# An antibody Fv against a DUF4258 protein from Methylopumilus

The surface covered by the binder combined an acidic helix, hydrophobic side chains from that helix and nearby strands, and the loop at the amino terminus. It belonged to a DUF4258 domain-containing protein from Methylopumilus, possibly one domain of the full protein.

Target sequence: MEVLISHHAKVRMQQRAISEDMLESLLDFGQIRFNGQGTQILTFPKRVMKSLKKELNHKVFMKIERHLNLYAVMSSDGELITTGYRTKRLKGH

Starting Fv: VH: EVQLQQSGTVLARPGTSVKMSCKASGYNFAIRDIHWVKQRPGQGLEWIGSILPQSGETNYKQKFKGKAKLTAVTSASTAYMEVNSLTNEDSAVYYCTRGRLSKGLYYWGQGTLVTVSA VL: DIQMTQTTSSLSASLGDRVTIGCRASQDIGKSLNWYQQKPDGAVRLLIYYASNLASGVPSRFSGSGSGTHFSLTISNLEQEDIGTYFCHQYYNPVQTFGSGTKLEIK

All structures and binding outcomes here were computed predictions, with no affinity measurements behind them. HC and LC mark the binder's heavy and light chains, each numbered sequentially rather than by an antibody convention. Each design was made from, and compared with, the best so far, called the incumbent.

## 1. HC Gly26→Trp/Leu101→His

With HC Gly26→Trp/Leu101→His applied, predicted binding was greatly reduced. HC Gly26, in CDR-H1, had only grazed target Phe29, whereas HC Leu101, in CDR-H3, had nestled among target Val3, Ile5, Leu23, Glu24 and Leu27. Polar histidine may have suited that largely hydrophobic patch poorly, but no reliable complex emerged, and the edits could not be separated.

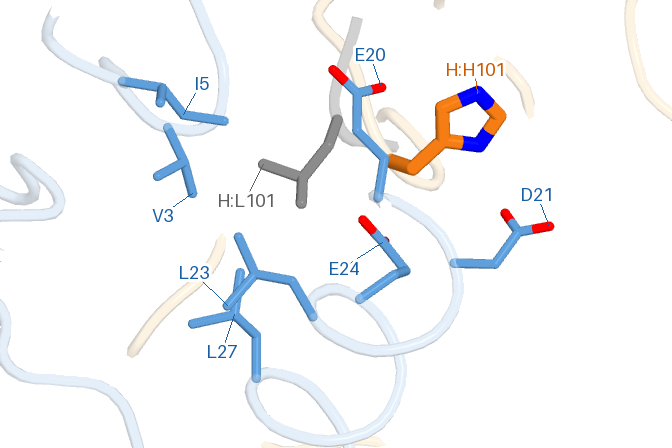
HC Leu101→His overlaid on the earlier pose near target Val3, Leu23 and Leu27, with the old side chain gray, the new one orange and target residues blue. Each close-up shows one of several predicted models, with close polar atoms joined by dashes; the text counts only contacts that most of the models share.

## 2. HC Asp33→Glu

Given HC Asp33→Glu, predicted binding rose. The CDR-H1 aspartate had scarcely reached target Met1 and Glu2, while glutamate rested against Met1. With charge unchanged, the extra methylene probably supplied useful reach. This design became the incumbent.

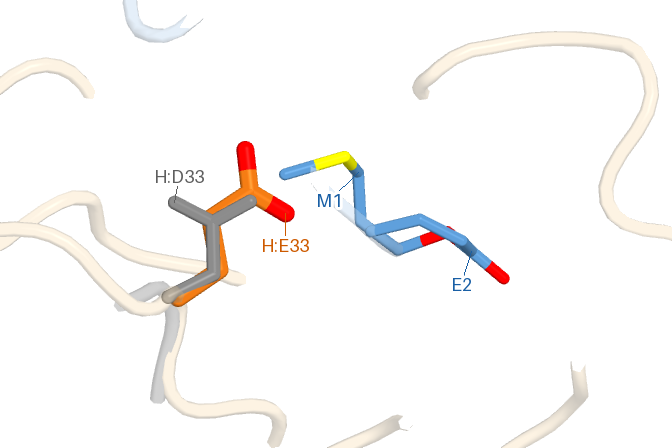
HC Asp33→Glu beside target Met1 and Glu2.

## 3. HC Ile31→Met/Glu33→Gln

The binder bearing HC Ile31→Met/Glu33→Gln was predicted to engage the target more tightly than the incumbent. Isoleucine had lain against target Leu27 and Ile32; the longer, flexible methionine reached Ile32, Leu42 and Met74. Glutamine gave up the Met1 contact but removed a negative charge near target Glu2. Target Glu24 also gained packing from HC Arg32 and a salt bridge from HC Arg100. Either edit could have helped, and both were carried forward.

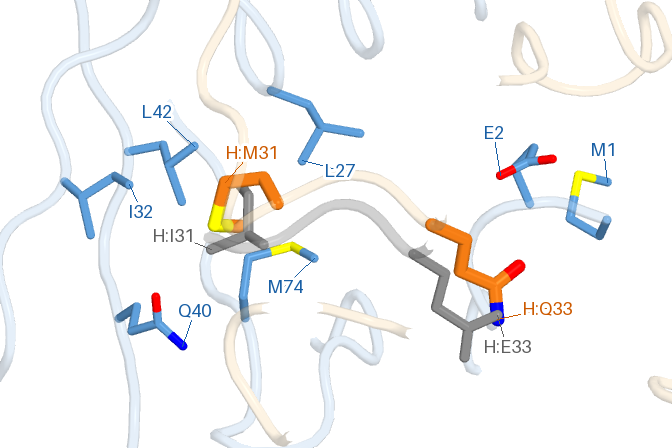
HC Ile31→Met/Glu33→Gln with target Met1, Glu2, Ile32, Leu42 and Met74.

## 4. HC Ser55→Tyr

With HC Ser55→Tyr applied, binding was expected to weaken. The CDR-H2 serine had just brushed target Ser76 and Asp77. Tyrosine hydrogen-bonded to target Gln40 and lay against it and the Ser76–Gly78 loop. These added contacts did not explain the decline, and serine stayed.

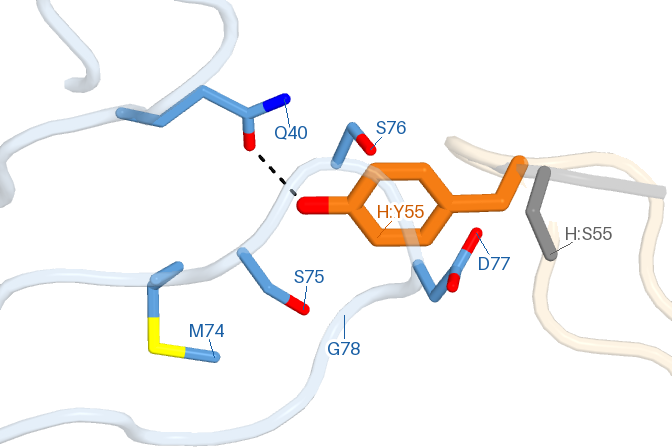
HC Ser55→Tyr beside target Gln40, Ser76, Asp77 and Gly78.

## 5. HC Gly26→Lys

Given HC Gly26→Lys, modelled binding stayed about level. Like glycine, lysine merely skimmed target Phe29, so its charge apparently found no partner at this edge of the interface. The incumbent was retained.

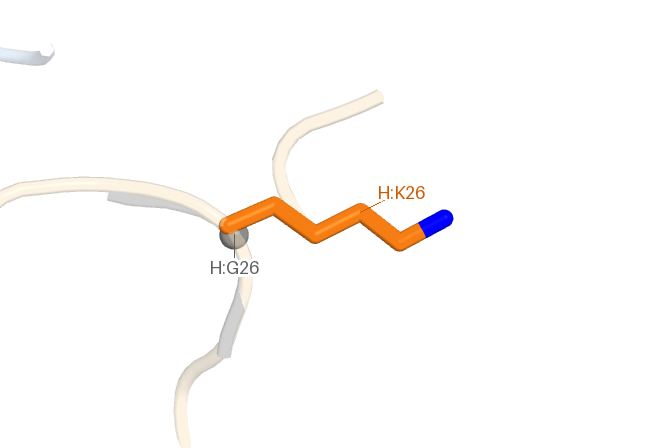
HC Gly26→Lys, with no target residue close enough to be drawn.

## 6. HC Tyr27→Phe/Arg98→Tyr/Gly99→Phe/Ser102→Pro

The binder bearing HC Tyr27→Phe/Arg98→Tyr/Gly99→Phe/Ser102→Pro was predicted to hold the target far less tightly than the incumbent. HC Tyr27 had leaned on target Asp28, HC Arg98 had formed salt bridges with Glu24 and Asp28, and HC Ser102 had hydrogen-bonded to Glu20. The edits removed that charge and the serine hydroxyl while adding bulk at position 99. No dependable pose remained to show which mattered most.

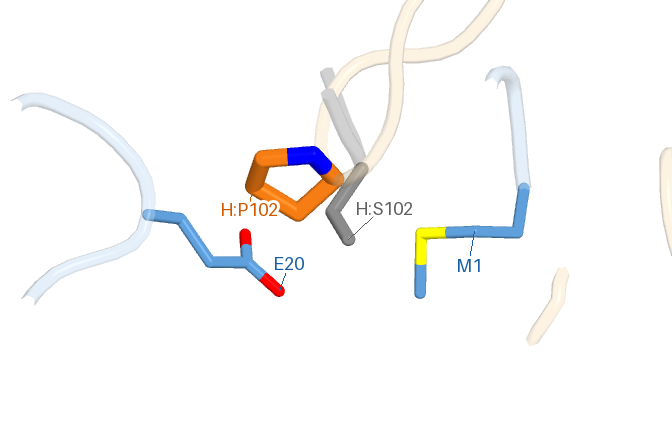
HC Ser102→Pro overlaid on the earlier pose near target Met1 and Glu20.

## 7. HC Leu101→Tyr

With HC Leu101→Tyr applied, computed binding fell sharply. Tyrosine kept the backbone hydrogen bond to target Glu24 and still met Val3 and Leu23, but traded packing with Glu24 and Leu27 for Ile5 and Glu20. HC Arg32 and Arg100 lost their packing against Glu24, and Arg100 its salt bridge there. The larger ring probably unsettled its neighbours, and leucine stayed.

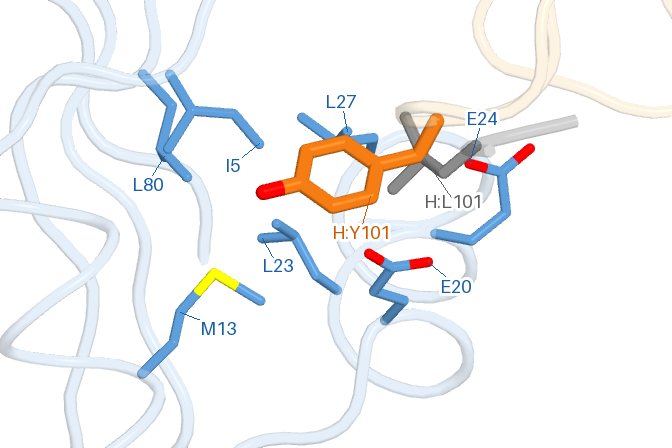
HC Leu101→Tyr among target Ile5, Glu20, Leu23, Glu24 and Leu27.

## 8. HC Lys103→Pro

Given HC Lys103→Pro, predicted binding dropped steeply. The lysine had paired with target Asp21 on the acidic helix, and the variant yielded no credible complex. Proline both removes charge and constrains the backbone, so either effect on CDR-H3 could have been responsible.

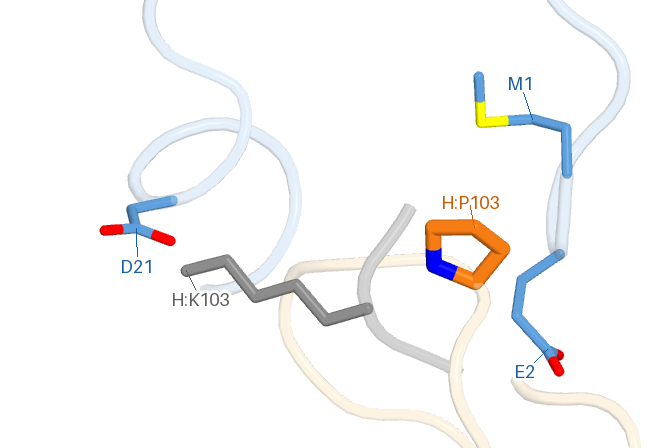
HC Lys103→Pro overlaid on the earlier pose near target Met1, Glu2 and Asp21.

## 9. HC Asn28→Val

The binder bearing HC Asn28→Val was expected to engage the target much less tightly than the incumbent. The asparagine amide had hydrogen-bonded to the backbone of target Leu27, Asp28 and Gly30, at the end of the helix. Valine's side chain cannot make such bonds, which plausibly explained why no trustworthy pose was found.

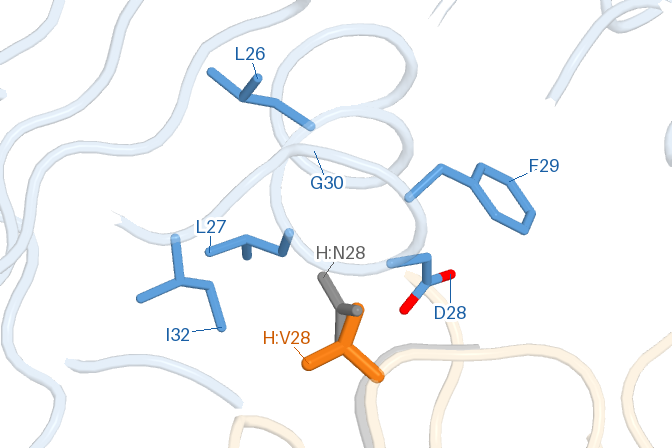
HC Asn28→Val overlaid on the earlier pose near target Leu27, Asp28 and Gly30.

## 10. HC Glu57→Lys/Gly99→Ala and LC Ser32→Lys/Pro94→Asp

With HC Glu57→Lys/Gly99→Ala and LC Ser32→Lys/Pro94→Asp applied, predicted binding was enhanced. HC Ala99 set its methyl against target Glu2, which glycine had hardly touched. LC Asp94, in CDR-L3, hydrogen-bonded to the backbone of target Met1, where proline had made no lasting contact. HC Gln33 also gained hydrogen bonds to the backbone of Met1 and Glu2.

Neither lysine touched the target steadily, although replacing HC Glu57 may have eased repulsion from target Asp77. No edit could be credited alone, and all four entered the incumbent.

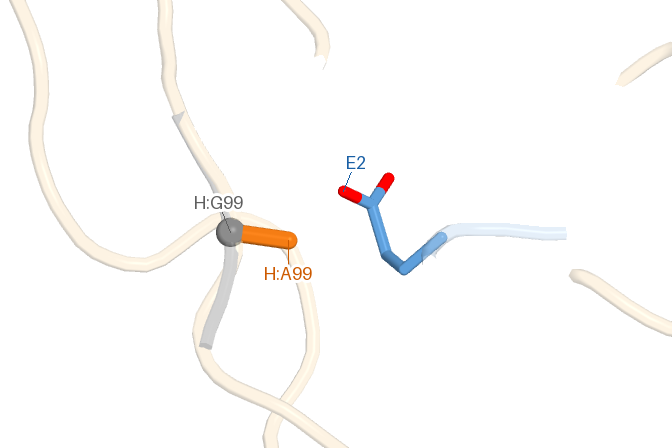
HC Gly99→Ala beside target Glu2.

## 11. HC Tyr27→Arg/His35→Tyr/Arg98→Gly and LC Asp94→Leu

Given HC Tyr27→Arg/His35→Tyr/Arg98→Gly and LC Asp94→Leu, modelled binding dropped greatly. The pose shifted, with HC Arg27 lying against target Asp28 and Phe29. HC Tyr35 exchanged histidine's hydrogen bond to target Glu2 for packing with Met1, HC Gly98 forfeited the salt bridges to Glu24 and Asp28, and LC Leu94 lost the bond to Met1. New contacts around target Gln40, Asp77 and Gly78 apparently could not offset these losses.

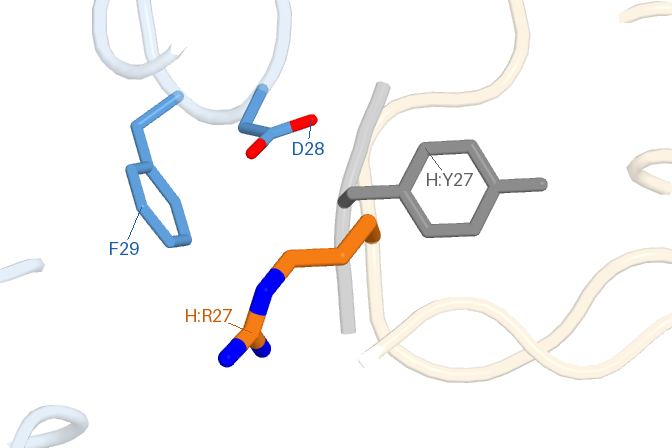
HC Tyr27→Arg beside target Asp28 and Phe29.

## 12. HC Arg32→Leu/Ser102→Thr

The binder bearing HC Arg32→Leu/Ser102→Thr was predicted to bind far less tightly than the incumbent. Arginine had formed salt bridges with target Glu24 and Asp28, whereas leucine only glanced off Leu27 and Asp28. Threonine preserved the hydrogen bond to target Glu20 and added packing, but HC Gln33, His35 and Ala99 lost their contacts with Glu2. The missing charge was the likelier cause, though it was not tested alone.

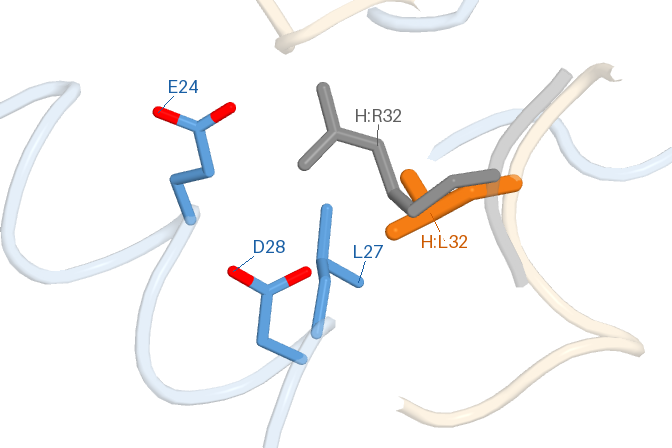
HC Arg32→Leu with target Glu24, Leu27 and Asp28.

## 13. HC Gly26→Leu/Arg98→Gln/Arg100→Asp/Leu101→Ile

With HC Gly26→Leu/Arg98→Gln/Arg100→Asp/Leu101→Ile applied, expected binding was severely reduced. In a shifted pose, HC Leu26 and Gln98 made no steady target contact, while HC Ile101 still occupied the hydrophobic patch. HC Asp100 placed a negative charge beside target Glu24, where arginine had paired with Asp21 and Glu24. Stripping positive charge from opposite the acidic helix probably contributed, though the edits were not isolated.

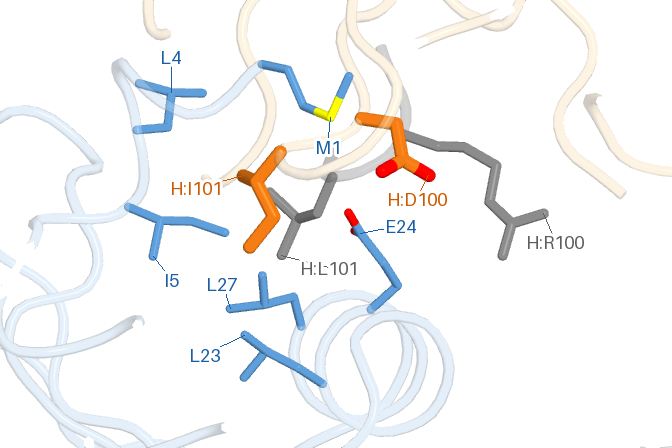
HC Arg100→Asp/Leu101→Ile near target Leu23, Glu24 and Leu27, with the old binder overlaid on the new pose.

## 14. HC Leu101→Tyr

Given HC Leu101→Tyr, now on the newer incumbent, predicted binding dropped. Tyrosine retained the backbone hydrogen bond to target Glu24 but none of leucine's packing with Glu2, Val3, Leu23 and Glu24. HC Ser102 picked up contacts with target Met1, while HC Arg98 lost its salt bridge to Glu24. As in design 7, the ring seemed a poor fit.

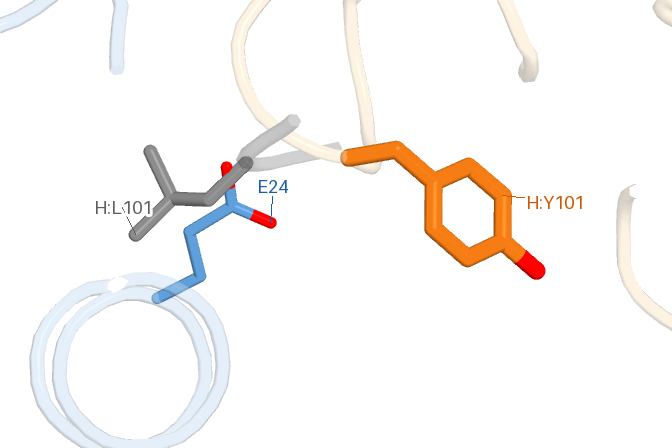
HC Leu101→Tyr near target Glu24, with the old binder overlaid on the new pose.

## 15. HC Asn28→Ile/Ala99→Gly/Leu101→Phe and LC Gln96→Leu

The binder bearing HC Asn28→Ile/Ala99→Gly/Leu101→Phe and LC Gln96→Leu was computed to engage the target much more weakly than the incumbent. The edits removed the amide at the helix end and the methyl against target Glu2, and put another ring at position 101. LC Gln96 had made no stable contact. The result echoed earlier losses at positions 28 and 101, but the pose was too uncertain to apportion blame.

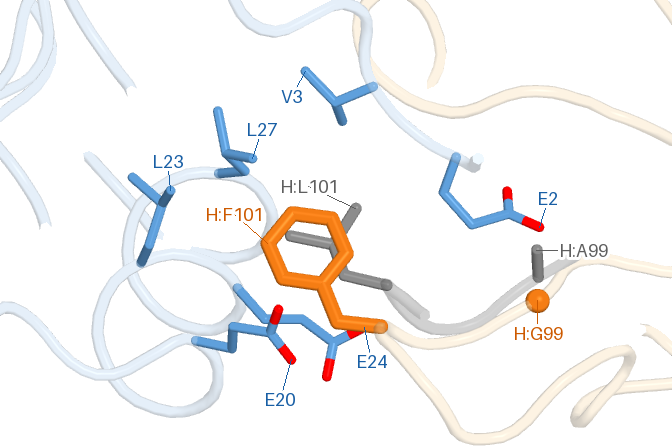
HC Ala99→Gly/Leu101→Phe with target Glu2, Val3, Leu23, Glu24 and Leu27.

## 16. HC Asn28→Leu

With HC Asn28→Leu applied, predicted binding was greatly reduced. Leucine kept the backbone-to-backbone hydrogen bond with target Asp28 and added packing against Ile32, but the side-chain bonds to the Leu27 and Gly30 backbone vanished. As with valine, a hydrocarbon apparently could not replace the amide.

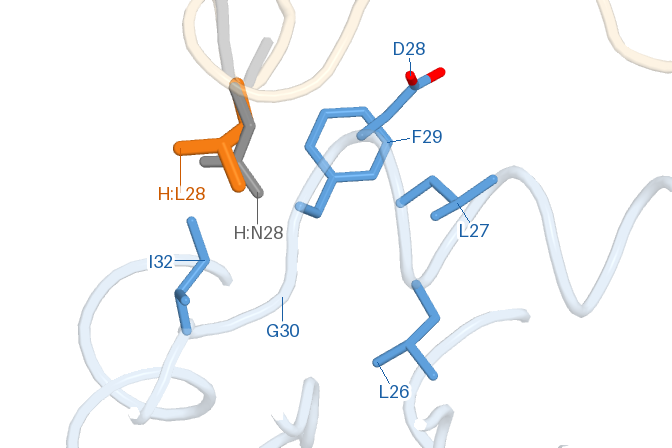
HC Asn28→Leu beside target Leu27, Asp28, Gly30 and Ile32.

## What the target asked of a binder

Design 10 was the best overall, with a confidently modelled interface and far better predicted binding than the start. It carried HC Ile31→Met/Asp33→Gln/Glu57→Lys/Gly99→Ala and LC Ser32→Lys/Pro94→Asp.

Final Fv: VH: EVQLQQSGTVLARPGTSVKMSCKASGYNFAMRQIHWVKQRPGQGLEWIGSILPQSGKTNYKQKFKGKAKLTAVTSASTAYMEVNSLTNEDSAVYYCTRARLSKGLYYWGQGTLVTVSA VL: DIQMTQTTSSLSASLGDRVTIGCRASQDIGKKLNWYQQKPDGAVRLLIYYASNLASGVPSRFSGSGSGTHFSLTISNLEQEDIGTYFCHQYYNDVQTFGSGTKLEIK

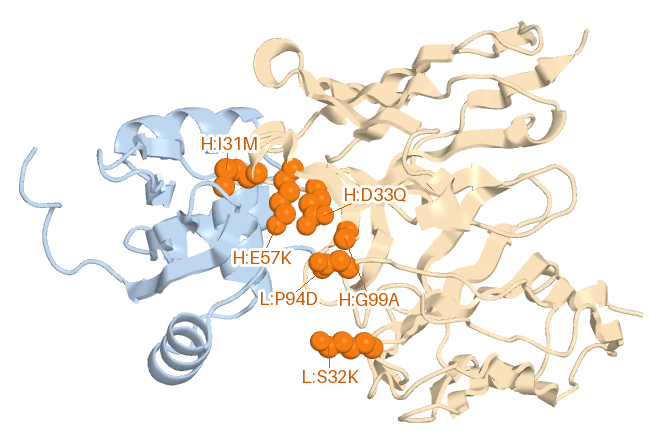
The final complex, with the target pale blue, the binder pale orange and side chains differing from the start as orange spheres.

The predictions favored positive charge opposite target Asp21, Glu24 and Asp28, supplied by HC Arg32, Arg98, Arg100 and Lys103, with the HC Ser102 hydroxyl meeting Glu20. They favored an amide at HC 28 for the backbone at the helix end, and leucine at HC 101 against target Val3 and Leu23.

With support only from combined edits, they also favored methionine at HC 31 for target Ile32, Leu42 and Met74, and alanine at HC 99 against Glu2. Polar HC Gln33 and LC Asp94 joined the original HC His35 in hydrogen-bonding to the amino terminus.

They argued against hydrophobic replacements at HC 28, aromatic rings at HC 101, tyrosine at HC 55, proline at HC 103, and losing or reversing the positive charges facing the helix.